# Minibinder changes against a PemK/MazF family toxin

The target is a bacterial PemK/MazF family toxin from a type II toxin-antitoxin system.

Target sequence: MHSGEIVLVDLVQSDGKTKRRPALLLRQMPPFNDWLLCGVSTQLHQEVAGFDIPLSSGQAYFKETGLLKDSIIRLGFLAVLPSRQIIGKIGTVPSEVISLALERLSLHLKP

Starting binder: GYRFEYEVEKVFDKEDGEIVYKIILDVYDEETGEFIQRSPAYDSEEENIEIGKEALKEFVLDQLN

Here is the predicted structure of the unmutated complex.
Amino acid sequence: MHSGEIVLVDLVQSDGKTKRRPALLLRQMPPFNDWLLCGVSTQLHQEVAGFDIPLSSGQAYFKETGLLKDSIIRLGFLAVLPSRQIIGKIGTVPSEVISLALERLSLHLKP
Amino acid sequence: GYRFEYEVEKVFDKEDGEIVYKIILDVYDEETGEFIQRSPAYDSEEENIEIGKEALKEFVLDQLN
């Protein structure tokens, strides 16, 4: 498992129900190396412009993501999960995308 | 409804030096027999293959909506 992988995980939604969905692996967290990850969603209307990152099917790297339709990386939809809860990998984003995600999160956390 | 066909291939991942089970799902229209969608290749560990098949099916069906 590496930063920039798109994986399937069970995430708890705002209604309290768990849904299996794609997520982007961001970084391992001390002390147990659990994964910080964020949800990936097809609900394009939820995009926060300038914060969330669109993944368009028209982009050259879209095939490598494993996603099947236009999506957004929801940087505010965060979880920290142990590796055993990450069910498997469907794809990756380019290093530029993971760098952008980490930069935006860092800036948001340190206003 | 849908008809689901799985393929599972055991592969040595040279980059990570690990054995990986790649799962691919093809989805067909049950009534017409037409091919609808192929999943991404899903990388699973051996003990998770059956859970991985179910996760991959749920993912593909969710994306078809």

All structures and binding effects here are model predictions, not experimental findings.

## Mutant 1: Glu15Arg+Asn48Lys

Both binder residues sit in loops: Glu15 has no stable target contact, and Asn48 only grazes the target's Ile87. In predicted binding, the pair improves on the starting design and becomes the baseline.

Arg15 rests against target His2, Lys48 hydrogen-bonds to the backbone of target Ile86, and binder Asp43 gains a salt bridge with target Lys89. Longer side chains probably help the loops reach the target, though neither change can be credited alone.

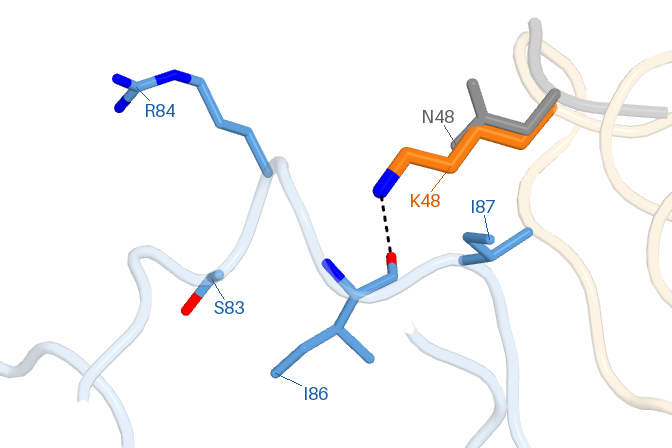
Asn48Lys, with the old side chain in gray, the new one in orange and target Ser83, Arg84, Ile86 and Ile87 in blue. In every panel, a dashed line is a polar contact in that particular model; the text follows the consensus of the predictions, so the two can differ.

## Mutant 2: Phe59Tyr

Phe59, in the binder's helix, lies against target Leu8, Pro22, Leu67, Leu68 and Ile90. Incorporating Phe59Tyr is expected to reduce affinity, so the baseline stays.

Tyr59 hydrogen-bonds to the Leu68 backbone but leaves Leu67, while binder Val60, Asp62 and Gln63 each lose an interaction. The new bond may not repay the cost of placing a hydroxyl in this hydrophobic patch.

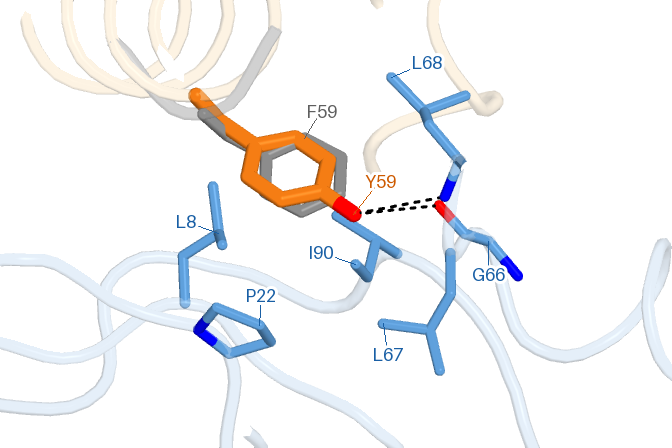
Phe59Tyr with target Leu8, Pro22, Leu67, Leu68 and Ile90.

## Mutant 3: Glu58His

The binder's helical Glu58 forms a salt bridge with target Arg20. The computed outcome of Glu58His is a loss of binding, and it is dropped.

His58 hardly reaches Arg20, and a mostly neutral ring is probably a poor substitute for the negative charge.

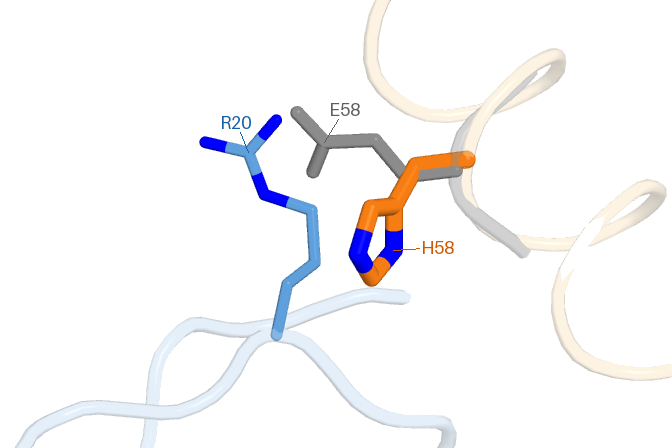
Glu58His with target Arg20.

## Mutant 4: Lys48Tyr+Phe59Tyr

Binder Lys48 bonds to the backbone of target Ile86, and Phe59 occupies the hydrophobic patch. This variant's predicted affinity sinks below the baseline, which stands.

Tyr48 trades the hydrogen bond for packing against target Ile87, and Tyr59 again bonds to Leu68 while leaving Leu67. Phe59Tyr is unfavorable alone on this baseline, so the effect of Lys48Tyr is unclear.

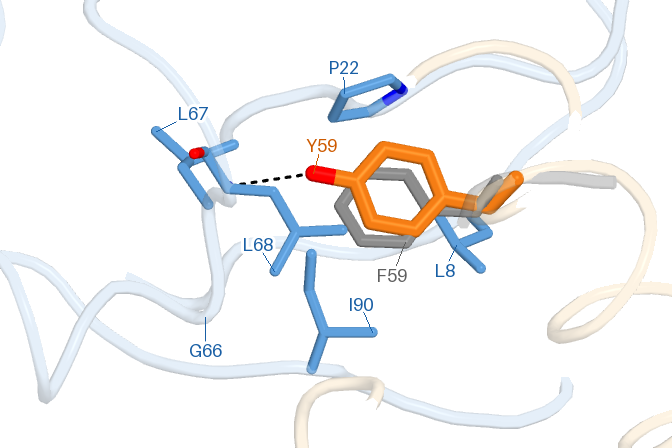
Phe59Tyr with target Leu8, Pro22, Leu67, Leu68 and Ile90.

## Mutant 5: Asp43Tyr

Asp43, in the binder's fourth strand, holds target Lys89 through a backbone-to-backbone hydrogen bond and a salt bridge. The binder bearing Asp43Tyr is predicted to outperform the baseline and replaces it.

Tyr43 keeps only the backbone bond, and binder Gln63 gains a hydrogen bond to the backbone of target Lys69. Tyrosine generally suits strands better than aspartate and may steady this one, but the contacts do not clearly explain the gain.

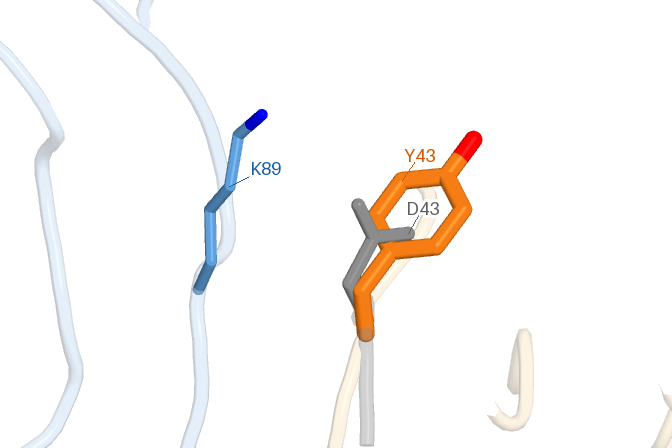
Asp43Tyr with target Lys89.

## Mutant 6: Ser44Glu+Ala55Phe

The binder's strand residue Ser44 brushes target Ile87 and Gly88, while its helical Ala55 sits against target Arg20 and Ile87. With this pair, modelled binding goes down, and neither change is kept.

Glu44 bonds to the backbone of target Met1, and Phe55 extends to Leu8, Val9 and Asp10. However, binder Pro40 loses target Gly66 and Ile90, and binder Tyr42 loses Leu8. The added bulk may displace existing packing.

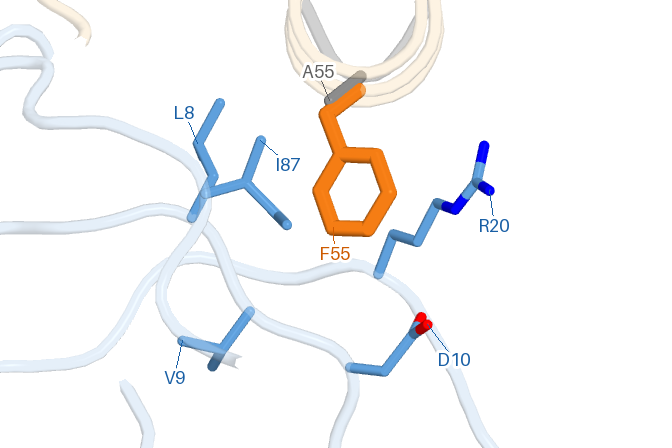
Ala55Phe with target Leu8, Val9, Asp10, Arg20 and Ile87.

## Mutant 7: Tyr42Leu

Tyr42, in the binder's fourth strand, touches target Leu8, Ile87 and Gly88 and hydrogen-bonds to the backbones of the last two. In computed binding, Tyr42Leu is an improvement and becomes the baseline.

Leu42 gives up those bonds and nestles against Leu8, Gly88, Lys89 and Ile90. Binder Asp16 now bonds to the backbone of target Met1, and binder Lys48 gains contacts with target Ser83 and Arg84. The smaller side chain may let the binder settle more closely.

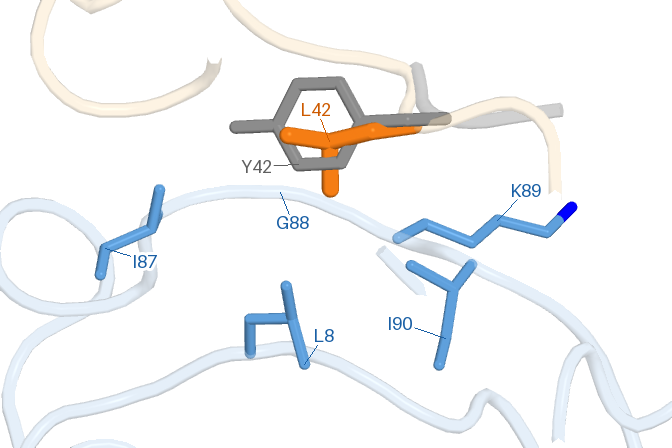
Tyr42Leu with target Leu8, Ile87, Gly88, Lys89 and Ile90.

## Mutant 8: Gln63Met

Gln63, late in the binder's helix, leans on target Leu68. Incorporating Gln63Met is expected to leave affinity about the same, so the baseline stays.

Met63 also reaches target Thr42 and Lys69, but extra packing at this edge apparently adds little.

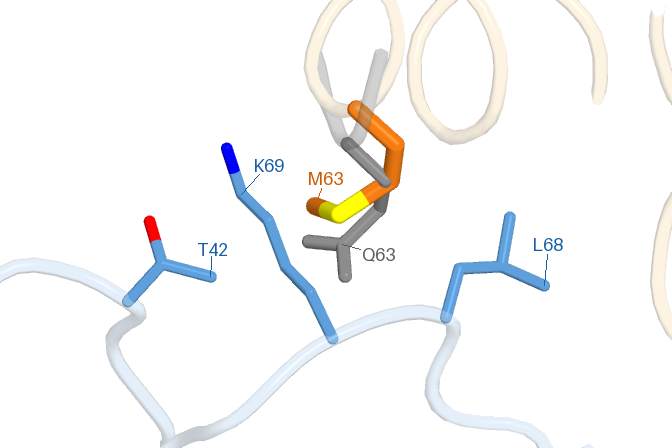
Gln63Met with target Thr42, Leu68 and Lys69.

## Mutant 9: Lys48Arg+Ala55Pro

Binder Lys48 bonds to the backbones of target Ser83, Arg84 and Ile86, and binder Ala55 meets target Arg20 and Ile87. The predicted outcome is a large loss of binding, and the pair is discarded.

Both positions keep most of their contacts, although binder Asp16 loses its bond to target Met1 and binder Leu42 leaves target Lys89. Proline lacks the backbone NH a helix needs, making Pro55 the likelier cause, but it is not tested alone.

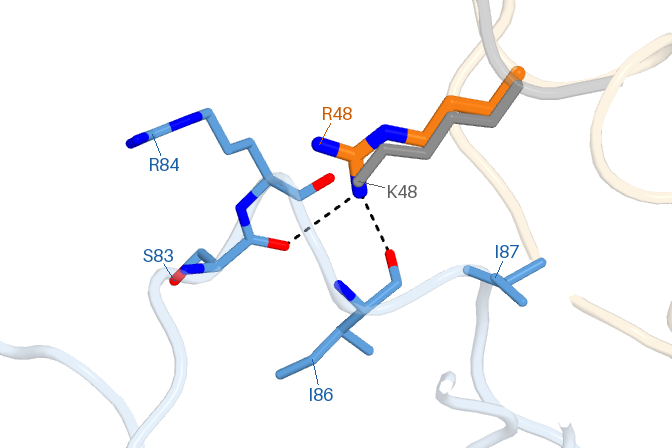
Lys48Arg with target Ser83, Arg84, Ile86 and Ile87.

## Mutant 10: Phe59Tyr

Binder Phe59 still covers the patch around target Leu8 and Leu68, now with Leu42 and Tyr43 in the binder. The variant's affinity probably stays level with the baseline in the model, so Phe59 remains.

Tyr59 bonds to the Leu68 backbone but loses Leu67 and Ile90, while binder Asp62 gains a salt bridge with target Lys19. Gains and losses may cancel here, suggesting that the hydroxyl's cost depends on its surroundings.

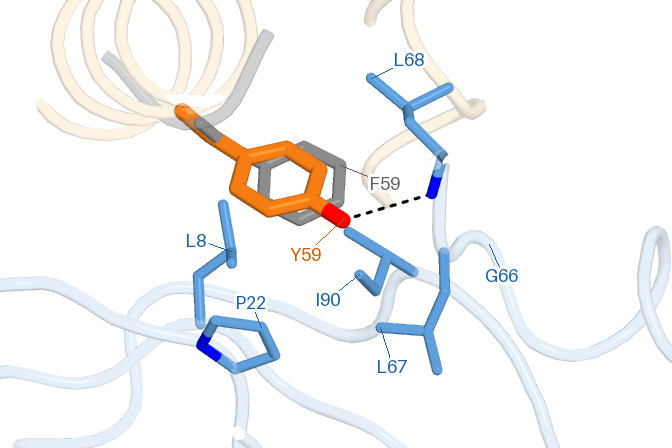
Phe59Tyr with target Leu8, Pro22, Leu67, Leu68 and Ile90.

## Mutant 11: Glu58Asp+Val60Ile

In the binder's helix, Glu58 pairs with target Arg20 and Val60 skims target Leu68. The binder bearing both changes is predicted to perform like the baseline, which is retained.

Asp58 preserves the salt bridge, and Ile60 remains marginal. Together with Glu58His, this suggests that charge matters more than length at position 58.

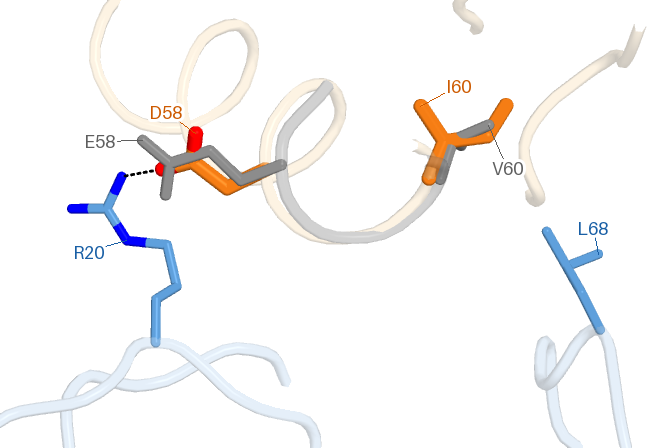
Glu58Asp+Val60Ile with target Arg20 and Leu68.

## Mutant 12: Leu42Tyr+Leu56Ser

Binder Leu42 lies against target Leu8, Gly88, Lys89 and Ile90, while the binder's helical Leu56 only brushes Leu8. Modelled binding goes down sharply, and the pair is dropped.

Tyr42 recovers its hydrogen bonds, but binder Lys48 loses contacts with target Ser83 and Arg84, partly reversing Mutant 7. Ser56 has no lasting target contact and may also weaken the binder's own core. The two effects are not separated.

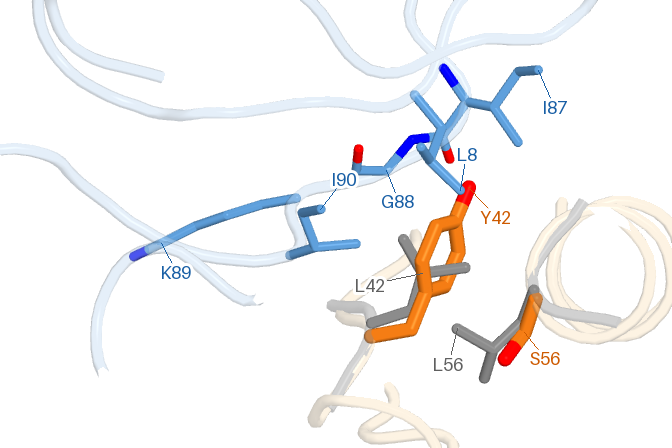
Leu42Tyr+Leu56Ser with target Leu8, Ile87, Gly88, Lys89 and Ile90.

## Mutant 13: Glu54Gln

The binder's helical Glu54 makes only glancing contact with target Arg20. In predicted binding, Glu54Gln is neither a gain nor a loss, and the baseline stays.

Gln54 is equally peripheral, so this charge seems dispensable.

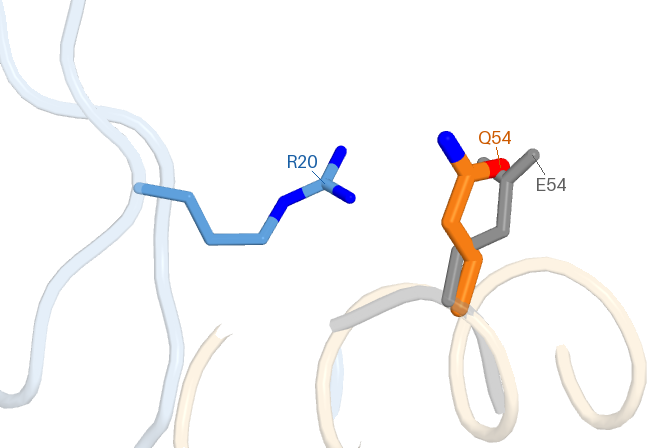
Glu54Gln with target Arg20.

## Mutant 14: Asp16Ser+Phe59Leu

The binder's loop residue Asp16 hydrogen-bonds to target Met1 and His2, and its Phe59 spans the hydrophobic patch. Incorporating the pair is expected to reduce affinity, so it is not kept.

Ser16 loses its hold, binder Arg15 loses its hydrogen bond to His2, and Leu59 reaches only target Leu68. Either smaller side chain could account for the decline.

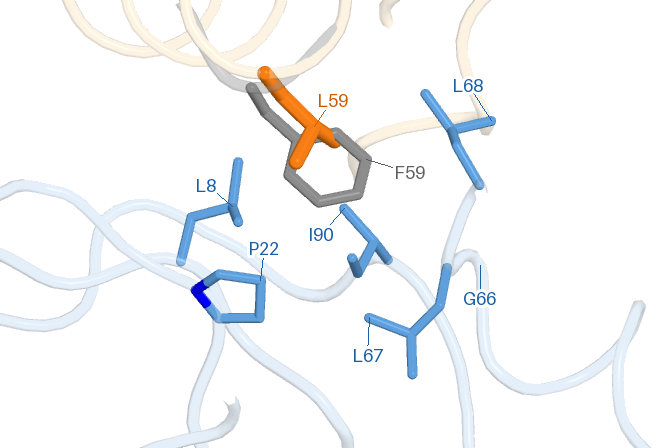
Phe59Leu with target Leu8, Pro22, Leu67, Leu68 and Ile90.

## Mutant 15: Ala41Pro+Glu47Asp

In the binder's loops, Ala41 grazes target Lys89 and Ile90, and Glu47 has no consistent target contact. The computed outcome is no real change in binding, and the baseline stands.

Pro41 and Asp47 stay just as peripheral, which probably explains the tolerance.

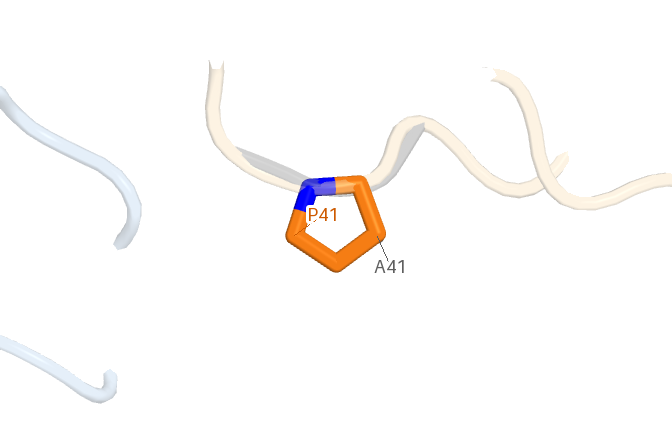
Ala41Pro, with no target residue close enough to be drawn.

## Mutant 16: Pro40Phe

The binder's loop residue Pro40 fits against target Gly66, Leu68 and Ile90. The variant's predicted affinity sinks far below the baseline, and Pro40 stays.

Phe40 only brushes target Lys89 and Ile90, and binder Leu42 loses target Leu8 and Gly88. The large ring probably cannot fit where the compact proline sits, shifting the adjoining strand.

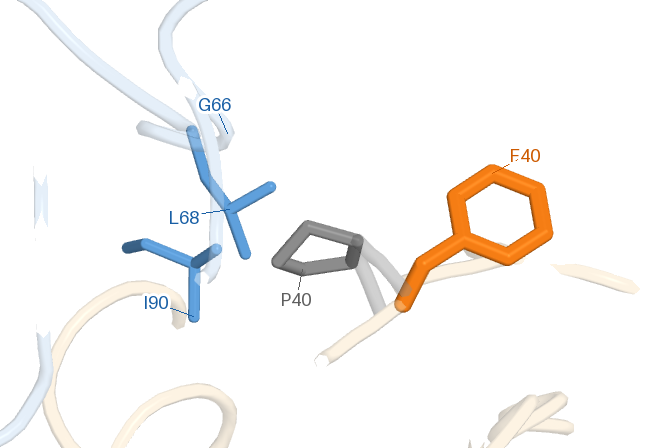
Pro40Phe with target Gly66, Leu68 and Ile90.

## The best design and what the predictions favor

The best design is Mutant 7, carrying Glu15Arg+Tyr42Leu+Asp43Tyr+Asn48Lys. It is predicted to bind far better than the starting design, and its interface is modelled with confidence.

Final binder: GYRFEYEVEKVFDKRDGEIVYKIILDVYDEETGEFIQRSPALYSEEEKIEIGKEALKEFVLDQLN

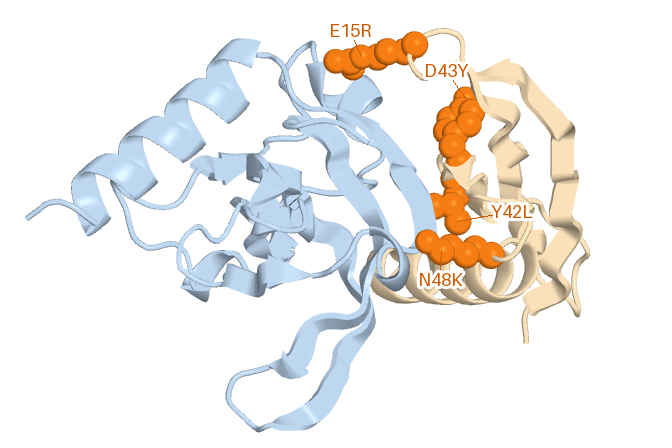
The final complex, with the target in pale blue, the binder in pale orange and side chains that differ from the start as orange spheres.

The predictions favor close hydrophobic packing on the target surface formed by Leu8, Pro22, Leu67, Leu68 and Ile90. The binder supplies it with a compact proline at 40, leucine at 42 and phenylalanine at 59. Binder Tyr43 pairs with the backbone of target Lys89 and needs no negative charge.

Around this center, the predictions favor an acid at binder position 58 for target Arg20. The best design also uses Lys48 to reach the backbone of target Ser83, Arg84 and Ile86, and Arg15 and Asp16 to hold target Met1 and His2, though these residues are only varied in pairs. Binder positions 41, 47, 54, 60 and 63 tolerate the changes tried.

The predictions argue against a bulky ring at binder position 40, tyrosine at 42 and losing the charge at 58, while tyrosine at 59 is neutral at best. With less certainty, since they come from paired changes, they also argue against phenylalanine or proline at 55, serine at 56 and a smaller side chain at 59.